# Reading a minibinder interface on a Nocardioides VOC family protein

A tryptophan in one of the target's loops is the landmark of this site, which also spans a stretch of beta sheet carrying methionines, a histidine and an aspartate. The target is a VOC family protein from Nocardioides, and the binder is an 87-residue miniprotein that meets it mainly through its second helix.

Target sequence: METTAGTNAPATVSLGAVNVAAHDPEGLAAFWSTVLGAPSTSPMPGLVILPATPGGFGMMFMPRTDESGSTLHLDLTVPWGSRAAEVERLLAAGAEHRWDVLDEVPWVRWTTLADPEGNLFCLGEHPPGEPTA

Starting binder: MVINLESLTSEEMIEIIRNQDFEFVVTPNIRAEMTRDGDELVLKIVRDPDPDDDDEDADVYYFYISADISPERILRILAKIFFYLLN

Predicted starting complex, target first:
């Protein structure tokens, strides 16, 4: 029996950020800033950003909107142009589609999926050659 | 209307974002306003130029978010906007 190698290889996936829904976003962000040795910025009350370190990942902290919702989301990055194919592959593997954000933010296009136990995560792709802000 | 969000609960903050026009200061040189325009929330962000830079114009960004999605989804979109803007 012949096995085809590499025909279903996934795109390269990296962890861009961990998004945390927290009861105390500011307090939890301060804790993780200490753990990671990373600075923090609060663009508005209730949202706190820890930037990605070189070769690492960032964190985003936001208010919880319900008491039973997911507290952590992985924000995964795939190569530009590969998001749609990766979504199809993951749906076949048991993920569920939730929504797409494709035009609202020019720096990223992403799809939010749920894993087989309902945990949410995002696959994002970033346009190449994006100028620095 | 300029709103100080510091003392709001999560539910109150989300209700304001969804239903009221408001302005806020992100950093000393970045300010934002959120307005509702029909079925959309329009986030306008203005970044003042670096005083050491020859560029005299402010950068202005507009983001359009469906007003009909859940408050949780709105917050996640806002978080990503700011994550990439501030990184």
């Amino acid at each position: 029996m012949e096995t085809t190698a590499g025909t279903n290889a996934p795109a390269t996936v990296s962890l861009g950020a961990v998004n945390v829904a927290a009861h105390d976003p500011e307090g939890l962000a301060a804790f993780w800033s200490t753990v990671l040795g990373a600075p923090s910025t609060s663009p508005m009350p209730g949202l706190v950003i820890l930037p990605a370190t070189p070769g690492g990942f960032g964190m985003m902290f936001m208010p919880r909107t319900d008491e039973s919702g997911s507290t952590l989301h992985l924000d995964l990055t795939v190569p530009w142009g590969s998001r749609a194919a990766e979504v199809e592959r993951l749906l076949a593997a048991g993920a569920e589609h939730r929504w797409d954000v494709l035009d609202e933010v020019p720096w990223v296009r992403w799809t939010t999926l749920a894993d087989p136990e309902g945990n949410l995560f995002c696959l994002g792709e970033h346009p190449p050659g994006e100028p620095t802000a | 209307m300029v709103i100080n969000l510091e003392s709001l609960t999560s539910e109150e903050m989300i209700e304001i974002i969804r239903n009221q026009d408001f302005e806020f200061v992100v950093t000393p040189n970045i300010r934002a306003e959120m307005t509702r325009d029909g079925d959309e929330l329009v986030l306008k962000i203005v970044r003042d130029p670096d005083p050491d830079d020859d560029d005299e114009d402010a950068d202005v960004y507009y983001f359009y978010i469906s007003a009909d999605i859940s408050p949780e989804r709105i917050l996640r979109i806002l978080a990503k906007i700011f994550f990439y803007l501030l990184n």

Every structure here, and every gain, loss or tie, is a computed estimate and not a measurement. Substitutions are always in the binder, and each variant is compared with the incumbent, the best design so far.

## R73N and R76Y

In helix 2, Arg73 rests on target Trp99, while Arg76 touches target Met62 and hydrogen-bonds to His73. The variant ranks lower. It yields no reliable pose, so its contacts cannot be interpreted.

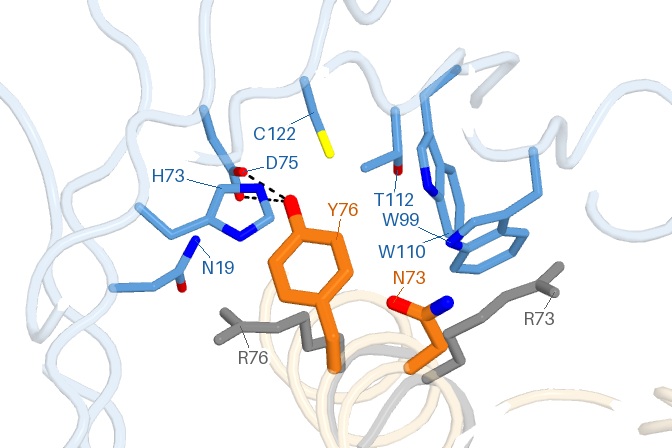
R76Y and R73N near target His73, Asp75 and Trp99, with old side chains gray, new ones orange and target residues blue. Throughout, dashed lines are the polar contacts of just the one model drawn; the text follows the consensus of the predictions, so the two can differ.

## I65Y and I81L

Ile65, in strand 4, makes no consistent contact, and Ile81, in helix 2, lies against target Val105 and Trp107. The ranking is essentially unchanged, so the incumbent stays. Tyr65 remains uninvolved. Leu81 touches target Val105 and Trp110 and forms a backbone hydrogen bond with Trp107, suggesting that a similar aliphatic side chain can serve here.

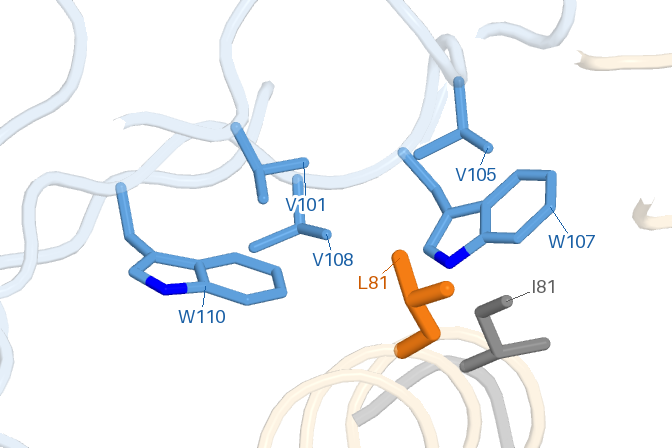
I81L beside target Val105, Trp107 and Trp110.

## Y64R, E72Y and Y84R

Tyr64 grazes target Glu104, Glu72 touches target Thr65, and Tyr84 contacts target Trp107 and His126. This variant ranks far higher and becomes the incumbent.

Arg64 remains peripheral. Tyr72 spreads across target Met62, Glu67, Ser68, Trp99 and Leu120 and hydrogen-bonds to His73, while Arg84 lies against Trp107 and Pro131. The unchanged binder Arg76 gains a salt bridge to target Asp75. Wider burial and better charge pairing could both contribute, but no single substitution can be credited.

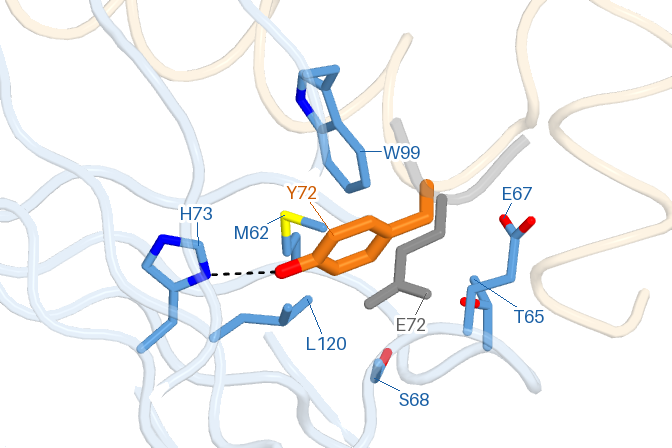
E72Y among target Met62, His73, Trp99 and Leu120.

## F24W and R73Q

Phe24, in strand 1, covers target Pro43 and Met44, and Arg73 leans on target Trp99. Together the substitutions are predicted to strengthen binding, and both carry forward. Trp24 keeps the Met44 contact and hydrogen-bonds to the Pro43 backbone, while Gln73 still meets Trp99. The indole supplies a donor that phenylalanine lacks, a plausible but unisolated source of the gain.

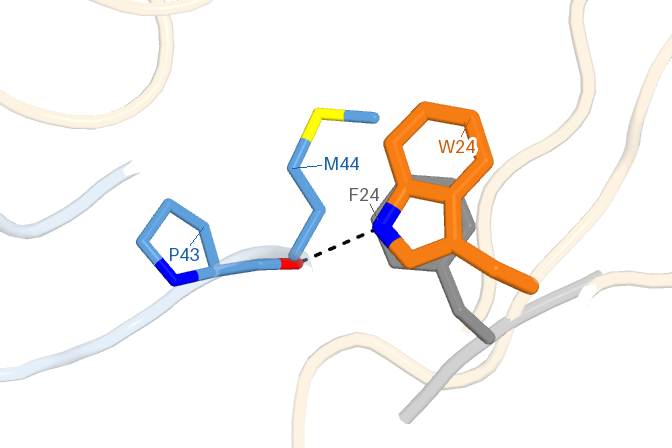
F24W next to target Pro43 and Met44.

## R76N and R84Y

Arg76 touches target Asn19, Met62, His73 and Trp99 and pairs with Asp75. Arg84 contacts target Trp107 and Pro131 and now pairs with Glu130. The variant ranks lower. The short Asn76 only skims the site, and Tyr84 settles against target Trp107, Val108 and His126. Both salt bridges disappear, which probably matters.

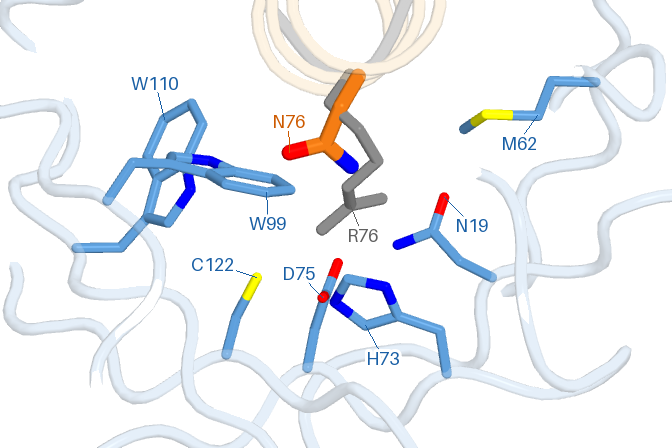
R76N near target Asn19, His73 and Asp75.

## V26T and A79M

Val26 touches target Pro43, and Ala79, in helix 2, faces target Met60. Predicted binding weakens. Thr26 retains its contact, and Met79 reaches target Leu47, Ile49, Met60 and Phe61. The extra contacts do not explain the loss, though methionine may crowd the helix or threonine may be too polar beside the proline.

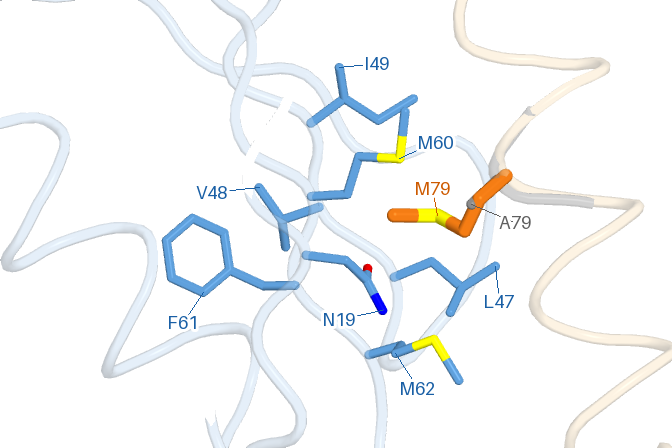
A79M with target Leu47, Ile49, Met60 and Phe61.

## F63I and L86Y

Phe63, in strand 4, lies against target Pro106 and Trp107, while Leu86 touches target Thr41 and Pro43. The pair ranks below the incumbent. Tyr86 keeps its neighbors and adds target Ile49, but Ile63 merely brushes Glu104 and Val105. Losing the ring's cover over the tryptophan loop is a likely cost.

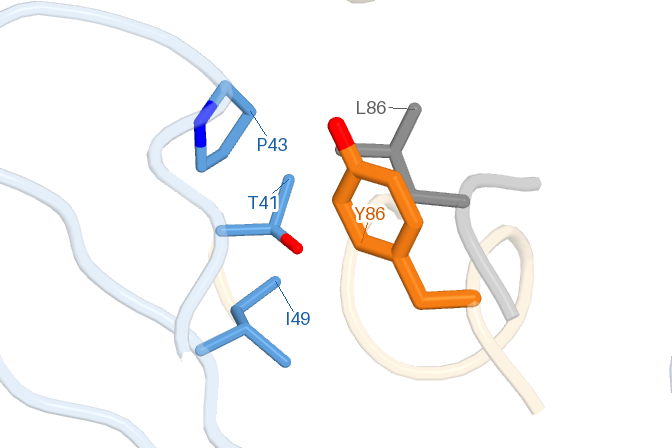
L86Y beside target Thr41, Pro43 and Ile49.

## Y72L and R84I

Tyr72 now touches target Thr65, Glu67, Ser68 and Leu120 and hydrogen-bonds to His73. Arg84 contacts target Trp107 and Pro131 and pairs with Glu130. The result is a tie, and neither substitution is kept. Leu72 retains only Glu67, while Ile84 meets target Trp107, Val108 and Thr132. The Glu130 salt bridge seems dispensable, perhaps because nonpolar contact compensates.

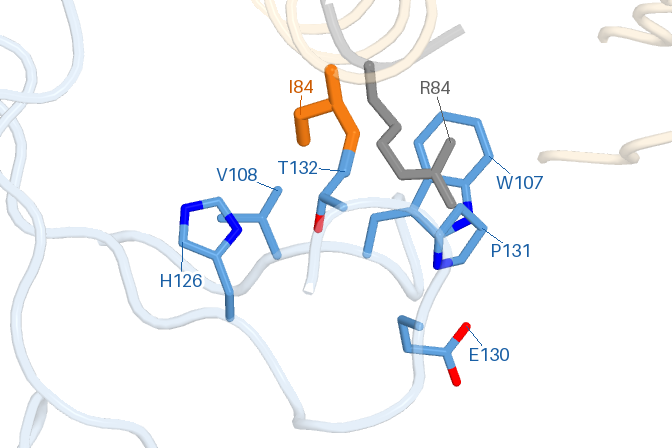
R84I near target Trp107, Val108 and Glu130.

## Y72G and N87Q

Tyr72 holds the same broad patch around target His73, and the C-terminal Asn87 touches target Pro51. Predicted binding is about level, leaving the incumbent in place. Gly72 has almost no contact, and binder Arg76 loses its salt bridge. Gln87 adds a hydrogen bond to the target Ala52 backbone, and binder Leu75 and Ala79 gain nonpolar contacts. These gains may offset the losses.

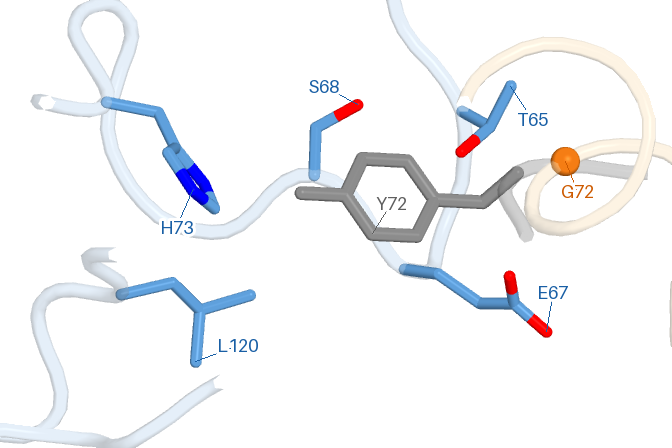
Y72G near target Glu67, His73 and Leu120.

## F63M, A79F and I81L

Phe63 and Ile81 flank target Trp107, and Ala79 faces target Met60. The combination ranks lower. Met63 and Leu81 keep their predecessors' partners, while Phe79 extends to target Ala17 and Ile49. Binder Arg76 loses touch with target Asn19 and Met62, so the bulky ring may be disturbing its neighbor on the helix.

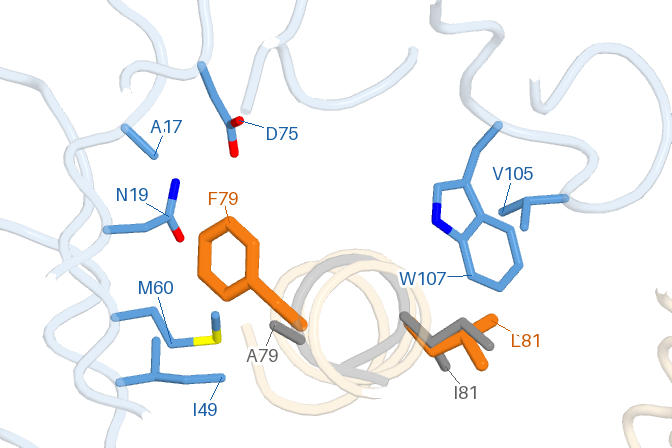
A79F and I81L with target Ala17, Ile49, Met60 and Trp107.

## R76Q and I77L

Arg76 bridges to target Asp75, and Ile77 sits against target Trp99, Val101 and Trp110. These substitutions are predicted to weaken binding. Gln76 hydrogen-bonds to target Trp99, Trp110 and Thr112, and Leu77 touches only Val105. Neutral hydrogen bonds apparently fail to make up for the lost charge pair and isoleucine packing.

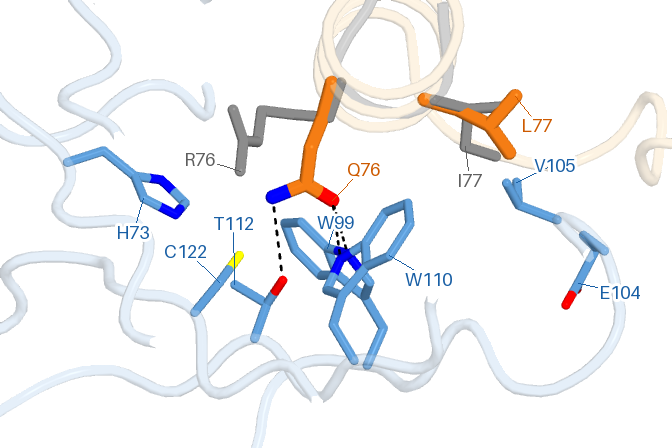
R76Q and I77L near target Trp99, Val105, Trp110 and Thr112.

## K80E, F83M and L86G

Lys80 pairs with target Asp75, lies along Trp110 and makes a backbone hydrogen bond with Trp107. Phe83 contacts target Ile49, Gly58, Met60 and Ala133, and Leu86 touches target Thr41 and Pro43. The variant ranks lower. Glu80 puts a negative charge beside Asp75, Met83 occupies much the same patch as before, and Gly86 loses contact. Repulsion is the obvious suspect, though it is not tested alone.

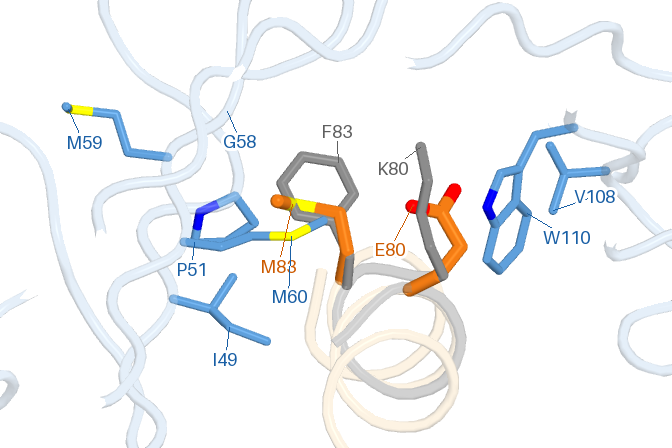
F83M and K80E with target Ile49, Met60 and Trp110.

## L5W, L75V and R76V

Leu5 touches target Pro45, Leu75 covers target Met62 and Pro63, and Arg76 reaches target Asn19, His73 and Asp75. The ranking falls sharply. Trp5 still meets Pro45, but Val75 keeps only Met62 and Val76 hardly reaches the target. Adjacent valines probably leave the interface underfilled, and beta branching also suits a helix poorly.

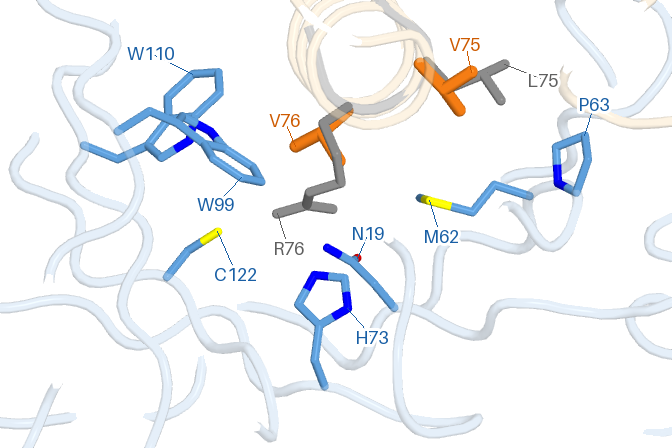
R76V and L75V near target Met62, Pro63 and His73.

## I14V and N87Q

Ile14, in helix 1, only grazes target Pro63 and Thr65, while Asn87 touches target Pro51. This variant ranks higher and takes over as the incumbent. Val14 has no lasting contact, and Gln87 stays on Pro51, this time without the Ala52 hydrogen bond. Binder Tyr72 regains target Met62, but the contacts offer no clear explanation.

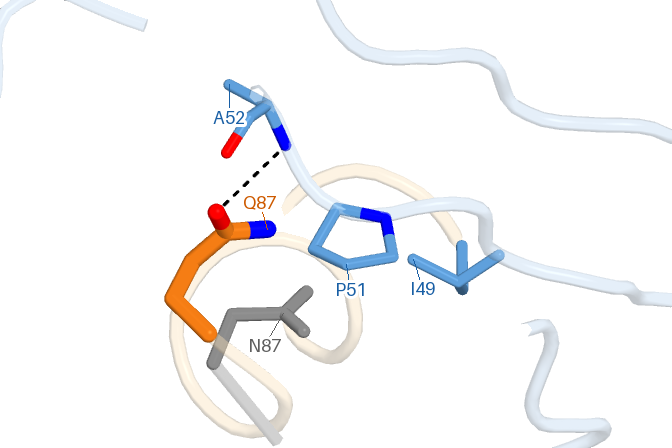
N87Q beside target Ile49, Pro51 and Ala52.

## R76F, I81Y and Q87V

Arg76 now hydrogen-bonds to target Asn19 as well as pairing with Asp75. Ile81 touches target Val105 and Trp107, and Gln87 touches target Pro51. Predicted binding is much weaker. Phe76 lies against Asn19, His73, Asp75 and Cys122, Tyr81 adds a hydrogen bond to the target Glu104 backbone, and Val87 stays on Pro51. Covering polar groups with a ring that cannot pair with them is probably costly.

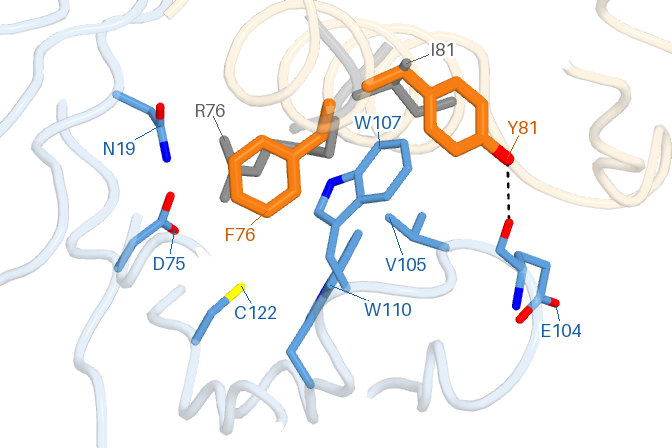
R76F and I81Y with target Asn19, Asp75, Glu104 and Trp107.

## R76Q and A79G

Arg76 links target Asn19 and Asp75, and Ala79 rests on target Met60. The incumbent ranks higher than this variant. Gln76 turns toward target Trp99 and Trp110, and Gly79 scarcely meets the surface. The variant gives up a salt bridge and a methyl contact, and glycine may also loosen the helix.

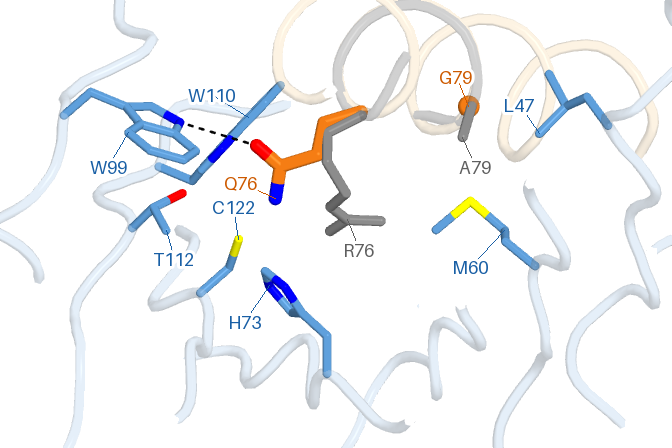
R76Q and A79G near target Met60, Trp99 and Trp110.

## E6L and F83Y

Glu6, in a loop, has no regular target partner. Phe83 sits among target Ala17, Ile49, Gly58, Met60 and Ala133. The pair is predicted to weaken binding. Leu6 remains uninvolved, while Tyr83 keeps every neighbor and hydrogen-bonds to the Gly58 backbone. Burying a hydroxyl in this nonpolar patch may cost more than the bond returns.

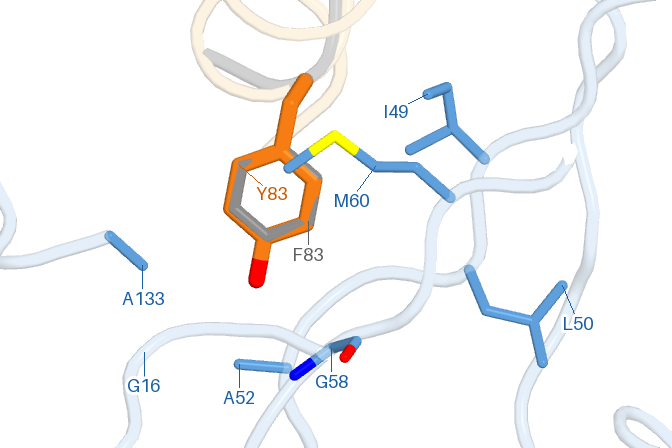
F83Y among target Ile49, Gly58, Met60 and Ala133.

## V2P, R47K and I69R

Val2 and Ile69, in loops, and Arg47, in strand 3, all lack persistent target contacts. The variant ranks lower. Only Arg69 engages, pairing with target Glu104 and hydrogen-bonding to the Asp100 backbone. Binder Ala79 and Lys80 lose contact with target Met60 and Val108, respectively, so a peripheral gain may come at the center's expense.

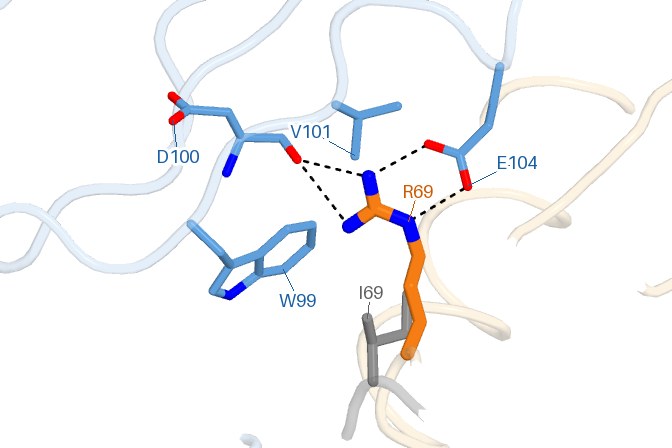
I69R near target Asp100 and Glu104.

## E6Y, I81S and L86Q

Glu6 makes no stable contact, Ile81 lies against target Val105 and Trp107, and Leu86 touches target Thr41 and Pro43. This variant ranks far lower. Tyr6 reaches target Pro45 and Gln86 hydrogen-bonds to Thr41, but Ser81 hardly meets its old partners, and binder Lys80 loses its backbone hydrogen bond with Trp107. Replacing two hydrophobic helix residues with polar ones likely undermines the packing.

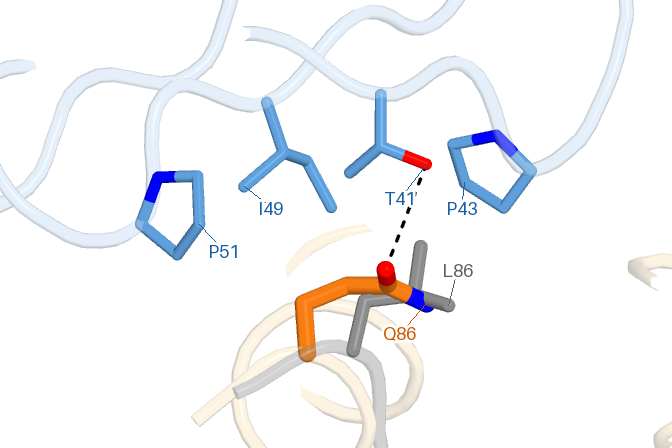
L86Q beside target Thr41, Pro43 and Pro51.

## The resulting design and the target's preferences

The best design carries I14V, F24W, Y64R, E72Y, R73Q, Y84R and N87Q. It ranks far above the start, and its interface is predicted with confidence.

Final binder: MVINLESLTSEEMVEIIRNQDFEWVVTPNIRAEMTRDGDELVLKIVRDPDPDDDDEDADVYYFRISADISPYQILRILAKIFFRLLQ

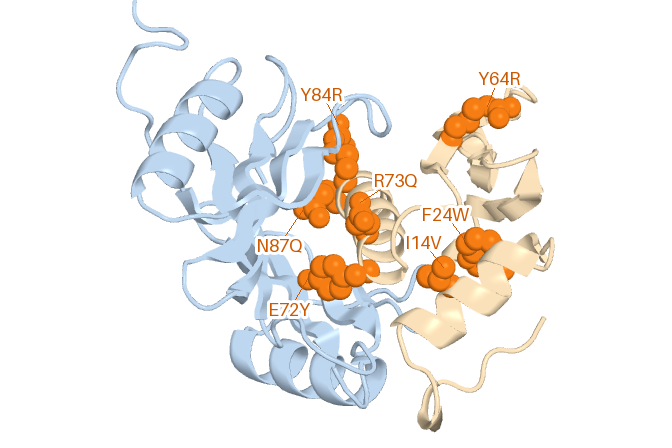
The whole final complex, with the target pale blue, the binder pale orange and side chains that differ from the start as orange spheres.

The predictions favor a helix that combines positive charge with closely fitted hydrophobic side chains. Binder Arg76 and Lys80 both pair with target Asp75, and every variant replacing either ranks lower, although always alongside other substitutions.

Around that pair, they favor Ile77 against target Val101 and Trp110, alanine at 79 over target Met60, and Phe83 on the nonpolar patch around target Ile49. The target's Trp107 loop suits binder Phe63 and isoleucine, or possibly leucine, at 81. Binder Trp24 and Leu86 cover the target's Pro43 loop. Tyr72 and Arg84 belong to the largest gain, yet variants replacing them can tie, so those positions look more flexible.

The predictions argue against an acid at 80, a neutral residue at 76, bulk or glycine at 79, and polar groups at 81 or 83. Extra contacts alone are a poor guide, since several variants add hydrogen bonds and still rank lower.